Side-chain substitutions in a minibinder against a ligase D phosphoesterase domain

The target is a DNA ligase D 3'-phosphoesterase domain-containing protein.

Target sequence: MDKKDNRFVVHEHHATRLHWDFRLEMPENPDGSGKIILKSWAVPKGPPDDPKTKRLAMQTPDHPQDYIDFEGTLPEGTYGAGEVIIWDSGTYELETRSDTEYKFTLHGKKLKGSYALFHPKSFGKNQFLFIKHKENQF

Starting binder sequence: NNEITDKEFDELMDLLEEAYKVVEETARKKGEARAQQMRNEIAKVLLDFILGKITHEQAMNKLRAIKRKYEQ

Backbone model:
Amino acid sequence: MDKKDNRFVVHEHHATRLHWDFRLEMPENPDGSGKIILKSWAVPKGPPDDPKTKRLAMQTPDHPQDYIDFEGTLPEGTYGAGEVIIWDSGTYELETRSDTEYKFTLHGKKLKGSYALFHPKSFGKNQFLFIKHKENQF
Amino acid sequence: NNEITDKEFDELMDLLEEAYKVVEETARKKGEARAQQMRNEIAKVLLDFILGKITHEQAMNKLRAIKRKYEQ
């Protein structure tokens, strides 16, 4: 029986600095082993909405799977204090997963189509570019 | 509203491009271990900025300081 691990969420985080957290529900290990967690990236300008836009995404620590449905206020005095709102959510299909690249198709209410999180060779650890691929005609 | 403005983001991204050129030069002249040290320092500044631990001006100043450190 396969684990359920095909959801994504984008949290809009009204913290000290407004940002978006993009999260993919997946096994913690690339070989499919381990518990299901949320691989997470902080995206200061939010996910890309057009193929010409590349967005900086900083990978952050994995979050527990049940955080995917969270909305609410994180307490003052904690890291990331502020209001968290679900900006988008849905399912996704994973195409590629490696240390340097995640390729996937999103089926959200806002985010739809083919995307990538890509770690360029010259970038520091955890620095990714979040890219929307141009849709092809039939 | 505590949103990063387009001007602030563009300035940061321009400085980052300059800093990554120094990373590449550092790798060639001083070795990959030193270049990786620089990348780690940049990554911390970016995360601190995104999370609001530091201001845009603080992030810019820290990135400039990192760039100067590794250009020597």

Every structure described here, and every gain, loss or tie, comes from computation and has not been measured.

1. The first round makes the substitution I4M in the binder's N-terminal loop, where isoleucine rests against target R17, P44 and K45 and its backbone hydrogen-bonds to K45. The change is predicted to weaken binding, so the starting design remains the baseline. The variant cannot be placed reliably on the target, which leaves the cause unclear.

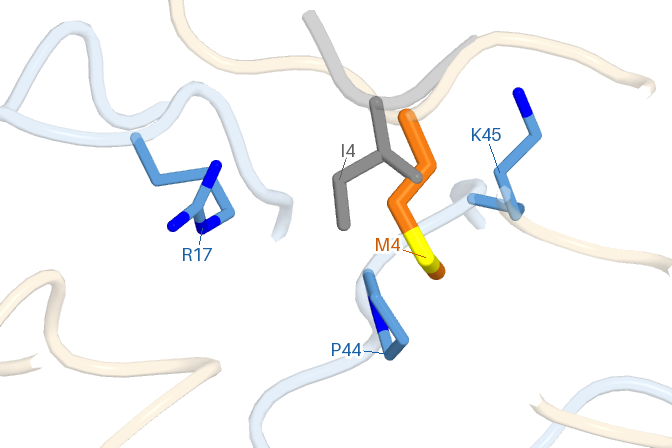
I4M laid onto the earlier design's pose, with the old side chain in gray, the new one in orange, and target R17, P44 and K45 in blue. Only one of the repeated predictions is pictured each time, with dashes for its possible hydrogen bonds; the description keeps to bonds found in a majority of the models.

2. Next come I4Y, I50Y and I54W together. Binder I4 lies against target R17, P44 and K45; I50, in helix 2, meets target H19, P44 and M58; and loop residue I54 hydrogen-bonds through its backbone to target R17. The trio ranks worse and is dropped. No dependable binding geometry emerges. Large aromatics may crowd the area around target R17 and P44, but none can be blamed individually.

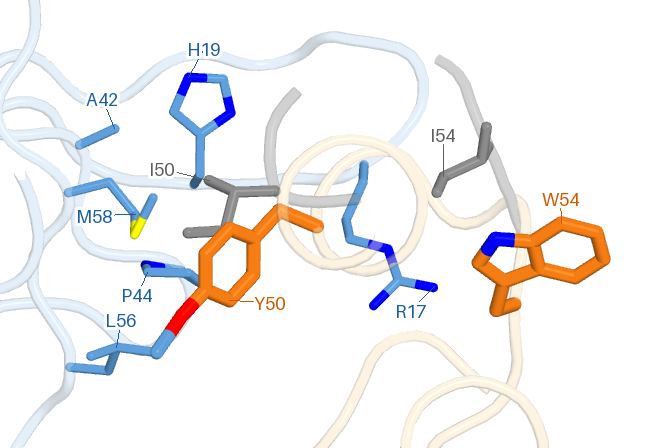
I50Y and I54W near target R17, H19, P44 and M58.

3. This round combines Y20F, R39W and A43V. Binder Y20, in helix 1, contacts target F123 and hydrogen-bonds to Q127. In helix 2, R39 bonds to the target's S122 backbone and lies along F123 and G124, while binder A43 grazes target M58 and K125. Computed binding goes down, and the baseline stands. The modelled complex is uncertain, though losing the tyrosine hydroxyl and the arginine guanidinium could plausibly cost hydrogen bonds.

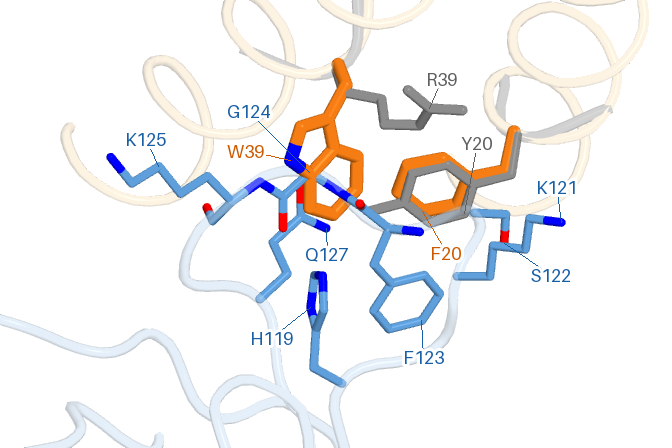
R39W and Y20F laid onto the earlier design's pose, beside target S122, F123, G124 and Q127.

4. D6N alters a helix 1 aspartate that forms a salt bridge with target K45. Predicted affinity is essentially unchanged, and D6 stays. The asparagine still hydrogen-bonds to the lysine, suggesting that a neutral polar partner serves about as well as a charged one.

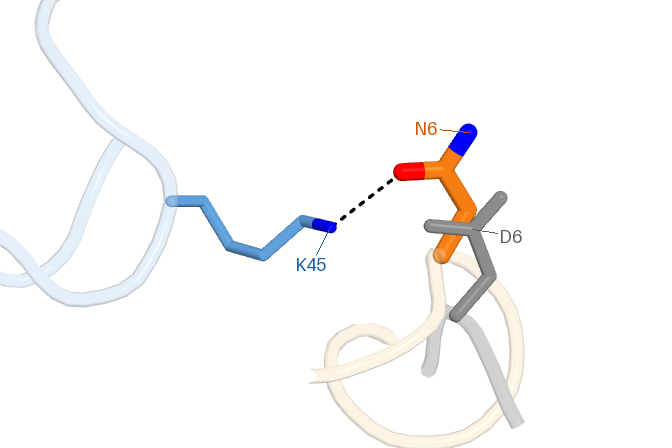
D6N opposite target K45.

5. N2E replaces an asparagine that runs along target T16, R17 and L18, hydrogen-bonding to the backbone of A15 and T16 and pairing main chain to main chain with L18. The variant ranks level with the baseline and is not adopted. Glutamate forms a salt bridge with target R17 and pairs its backbone with T16 and L18, while binder N1 reaches target H14 and A15. This looks like an even trade of polar contacts.

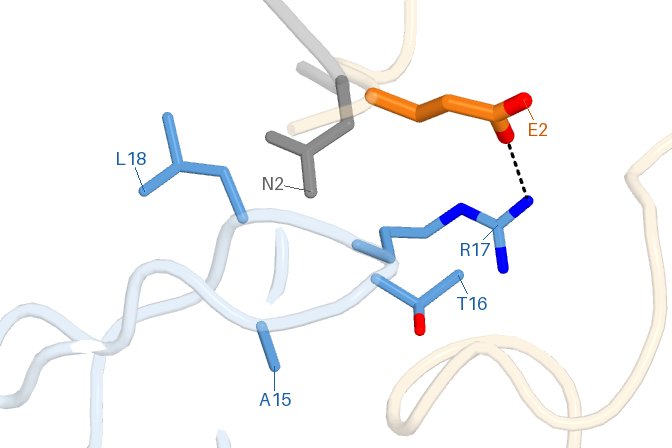
N2E alongside target A15, T16, R17 and L18.

6. Helix 2 receives L46H, D48R and F49I. Binder L46 sits against target M58 and Q127, D48 of the binder has no consistent partner, and F49 leans on target R17 while its backbone hydrogen-bonds to it. The set underperforms in silico and is discarded. Without a trustworthy placement the reason is a guess, but polar histidine may be a poor neighbor for target M58.

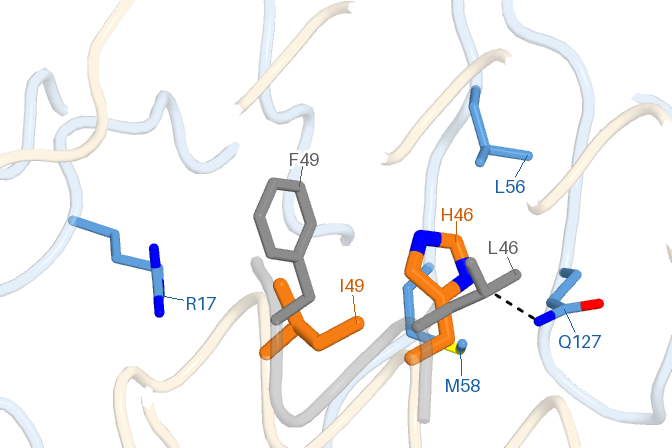
L46H and F49I with target R17, L56, M58 and Q127.

7. L47W changes a helix 2 leucine that only brushes target M58 and T60. It is predicted to strengthen binding greatly and becomes the baseline. The tryptophan settles against target A42, M58 and T60. Elsewhere, binder F9 gains contact with target R55, and binder I50 loses target H19. The broad indole ring probably covers a largely nonpolar patch that leucine is too small to fill, and as the only substitution it earns the credit.

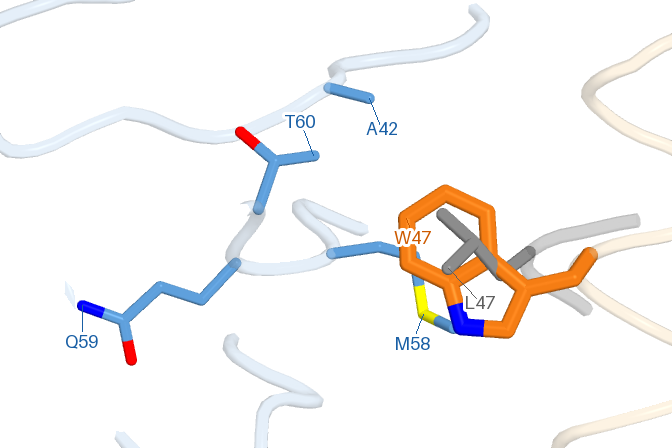
L47W with target A42, M58, Q59 and T60.

8. F9N, A43T and A59L arrive together. Binder F9, in helix 1, touches target K45, R55 and L56; A43 of the binder just reaches target Q127; and A59, in helix 3, has no lasting target contact. The combination is expected to enhance affinity, and all three are carried forward. N9 stays against target K45 and hydrogen-bonds to the K54 backbone, binder T43 bonds to target Q127, and binder L59 remains unengaged. Binder E3 also gains a salt bridge to target K45, and binder Y20 a bond to the target's G124 backbone, while some contacts with target A15 to R17 fade. The added polar interactions may explain the gain, but their contributions cannot be separated.

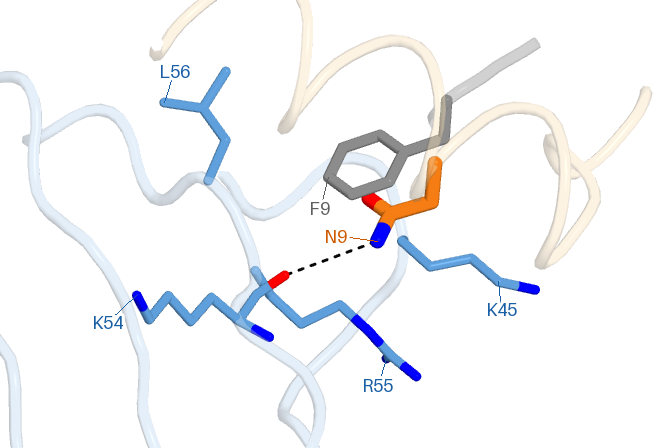
F9N beside target K45, K54, R55 and L56.

9. V23I enlarges a helix 1 valine that skims target S122. It ranks worse, so valine is retained. Isoleucine makes the same marginal contact; binder L46 picks up target Q127, but binder Y20 loses its bond to the target's G124 backbone. The extra bulk may disturb how nearby Y20 meets that loop.

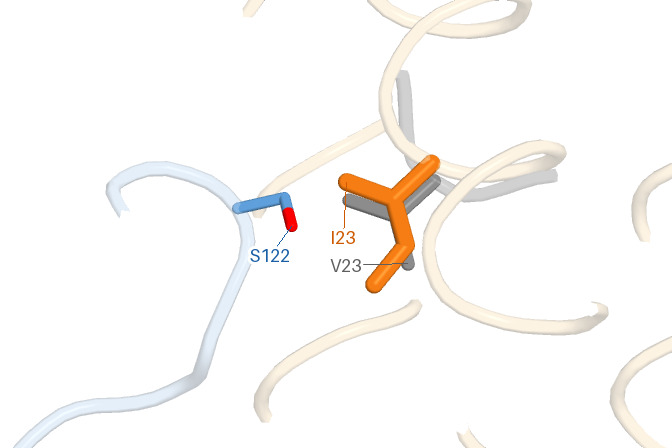
V23I next to target S122.

10. This round brings R39G, L46A and L51H. Binder R39 bonds to the target's S122 backbone and touches G124, binder L46 covers target L56 and M58, and binder L51 lightly contacts target T16 and Y79. Computed binding goes down sharply, and none is kept. G39 loses the hydrogen bond and A46 retains only target M58, although H51 gains a hydrogen bond to target Y79. Trimming two interface side chains probably outweighs that gain, and glycine may also loosen helix 2.

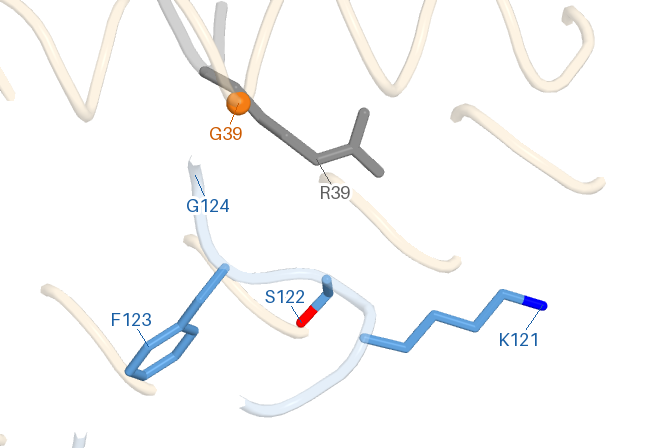
R39G with target K121, S122, F123 and G124.

11. R39H alone replaces the same arginine, with its bond to the target's S122 backbone and its contact with G124. It is expected to reduce affinity substantially, so R39 stays. Histidine keeps the bond and touches target S122, F123 and G124, while binder N9 loses its bond to target K54. These contacts do not readily explain so large a drop. Arginine's reach or charge may matter beyond the hydrogen bond itself.

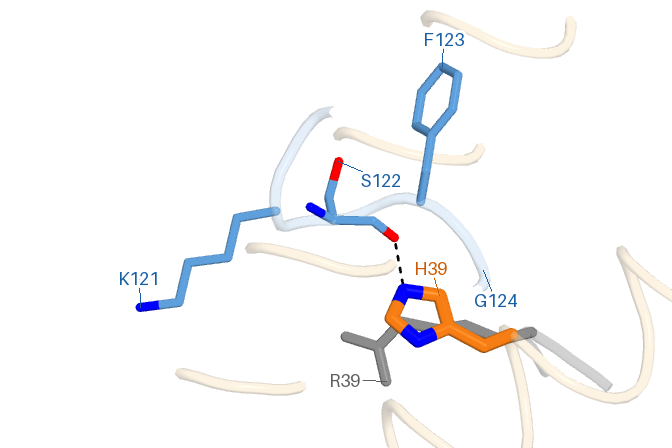
R39H beside the target loop from K121 to G124.

12. The substitutions here are E24R, F49L and I50V. Binder E24 hydrogen-bonds to target S122, binder F49 both touches and bonds to target R17, and binder I50 spans target P44 and M58. The variant underperforms in silico, leaving the baseline in place. R24 touches target S122 without the bond, L49 trades target R17 for P44, and V50 keeps only target M58. A salt bridge appears between binder D6 and target R55 as the one between binder E3 and target K45 disappears. Any of these losses could contribute.

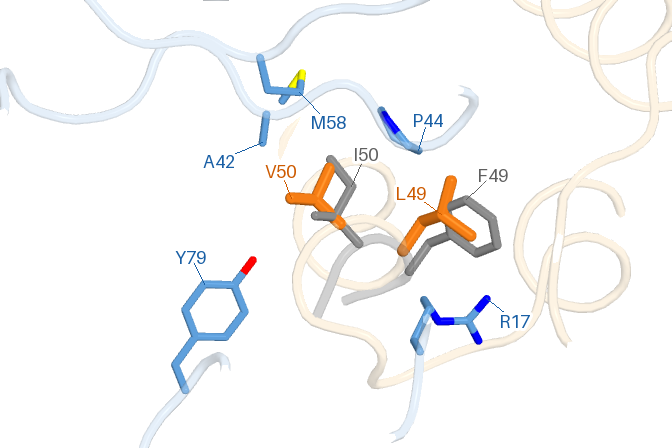
I50V and F49L among target R17, A42, P44, M58 and Y79.

13. I4M, N9H and T43V are tested together. Binder I4 contacts target K45 and bonds to it through its backbone, binder N9 touches target K45 and bonds to the K54 backbone, and binder T43 bonds to target Q127. Computed binding goes up, making this the baseline. M4 still touches target K45, H9 lies against target K45 and R55 and bonds to the L56 backbone, and V43 meets target G124. Binder Y20 and L46 both gain close contact with target Q127. Histidine may combine a ring's surface with hydrogen bonding, though nothing isolates its effect. I4M ranks worse alone in round 1, so it may depend on context or simply be carried by its partners.

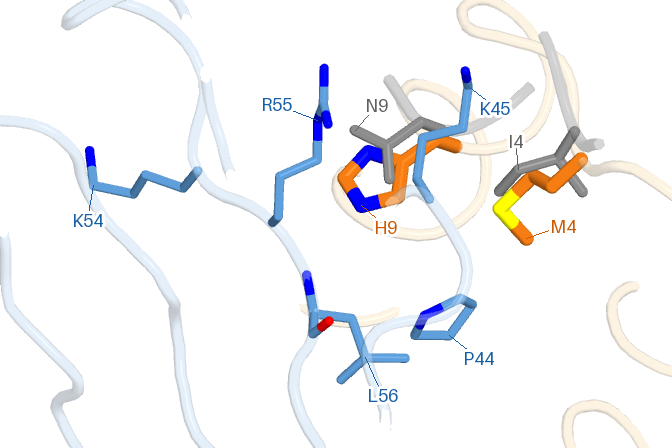
N9H and I4M with target P44, K45, K54, R55 and L56.

14. Next are N2D, F49V and L51M. Binder N2 bonds to the backbone of target T16 and L18 and touches R17, binder F49 also engages target R17, and binder L51 rests on target Y79. Computed binding holds steady, and the baseline is unchanged. D2 forms a salt bridge with target R17, V49 nearly loses that arginine, and M51 keeps target Y79. The charge pair, or new contacts such as binder W47 with target Q59, may offset the lost ring.

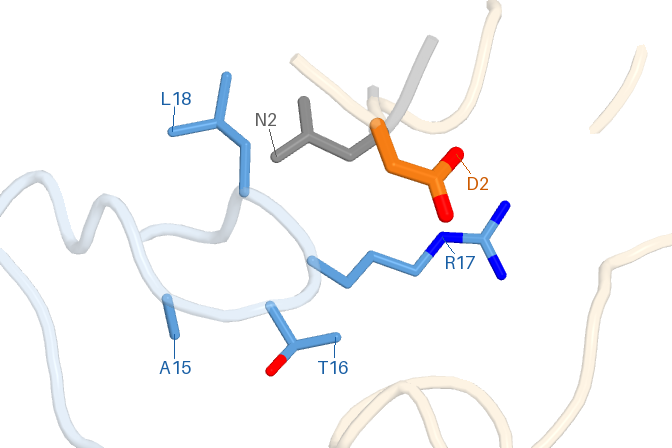
N2D beside target A15, T16, R17 and L18.

15. V43A and L46Y now accompany L51M. Binder V43 touches target G124, binder L46 meets target M58 and Q127, and binder L51 contacts target Y79. This variant ranks far worse and is set aside. A43 makes only glancing contacts, while Y46 and M51 keep their predecessors' partners. Binder Y20 no longer rests against target Q127, nor binder I50 against target M58. Since L51M appears in the neutral round 14, suspicion falls on tyrosine displacing its neighbors or alanine leaving a gap.

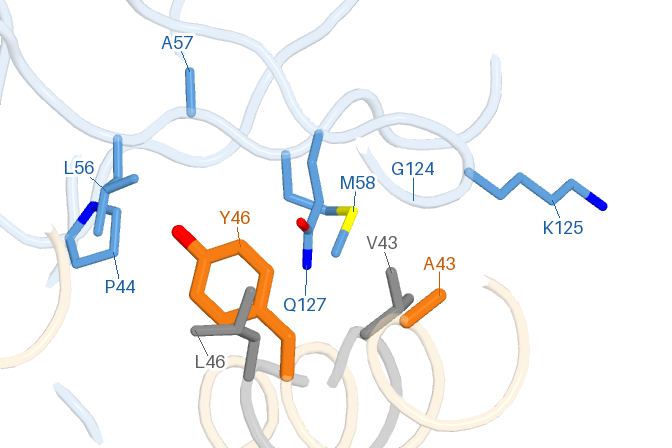
L46Y and V43A with target M58, G124, K125 and Q127.

16. This round makes N2Q, I50M and K53L. Binder N2 lies along target T16 to L18, binder I50 contacts target P44 and M58, and the binder's loop residue K53 has no regular partner. Expected affinity is about the same, and the set is not retained. Q2 pairs its backbone with target T16 and L18 and hydrogen-bonds to R17, M50 adds target A42, and L53 stays unengaged. Flexible methionine seems able to preserve isoleucine's nonpolar contacts.

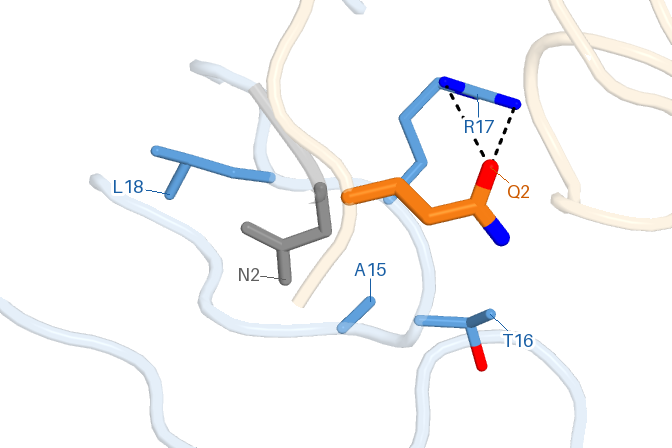
N2Q along target A15, T16, R17 and L18.

17. N2I puts a nonpolar side chain in place of the asparagine that bonds to target T16 and L18 and touches R17. It ranks alongside the baseline, so N2 stays. Isoleucine pairs its backbone with target T16 and L18 and still touches R17, while binder N1 gains target H14 and A15. Main-chain pairing probably explains why this position accepts such different side chains.

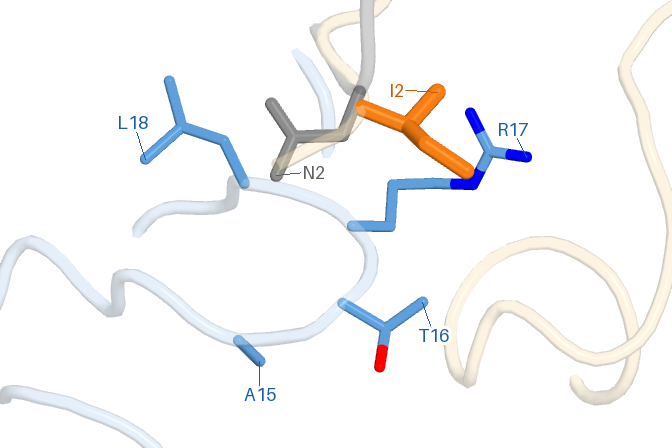
N2I with target A15, T16, R17 and L18.

The best design overall is the one from round 13, which ranks far better than the start and has a confidently predicted interface. Relative to the starting sequence, it carries I4M, F9H, A43V, L47W and A59L.

Final binder sequence: NNEMTDKEHDELMDLLEEAYKVVEETARKKGEARAQQMRNEIVKVLWDFILGKITHEQLMNKLRAIKRKYEQ

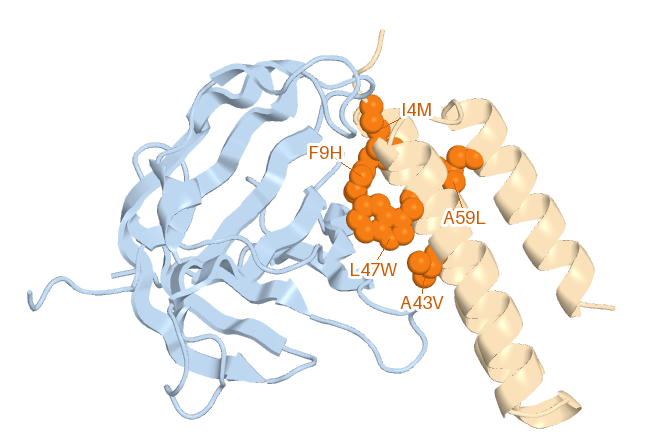
The whole final complex, with the target in pale blue, the binder in pale orange, and side chains that differ from the start as orange spheres.

Against this target, the predictions most clearly favor two residues on binder helix 2: a large aromatic, tryptophan, at 47 to cover target A42, M58 and T60, and arginine at 39 against the target's S122 to G124 loop. Combined substitutions give less direct support for valine at 43, leucine at 46, isoleucine or methionine at 50, and phenylalanine at 49 beside target R17.

On helix 1, the favored designs have a side chain at 9 that can hydrogen-bond to the target backbone around K54 to L56, tyrosine at 20 facing target G124 and Q127, and a polar partner at 6 for target K45. Binder position 2 appears tolerant, with its backbone pairing to target L18 across the variants.

The predictions argue against histidine at 39 and isoleucine at 23, and offer no support for methionine at 4 on its own. More tentatively, they disfavor glycine or tryptophan at 39, a tiny, polar or aromatic residue at 46, shrinking 49 and 50 together, and loading 4, 50 and 54 with aromatics at once.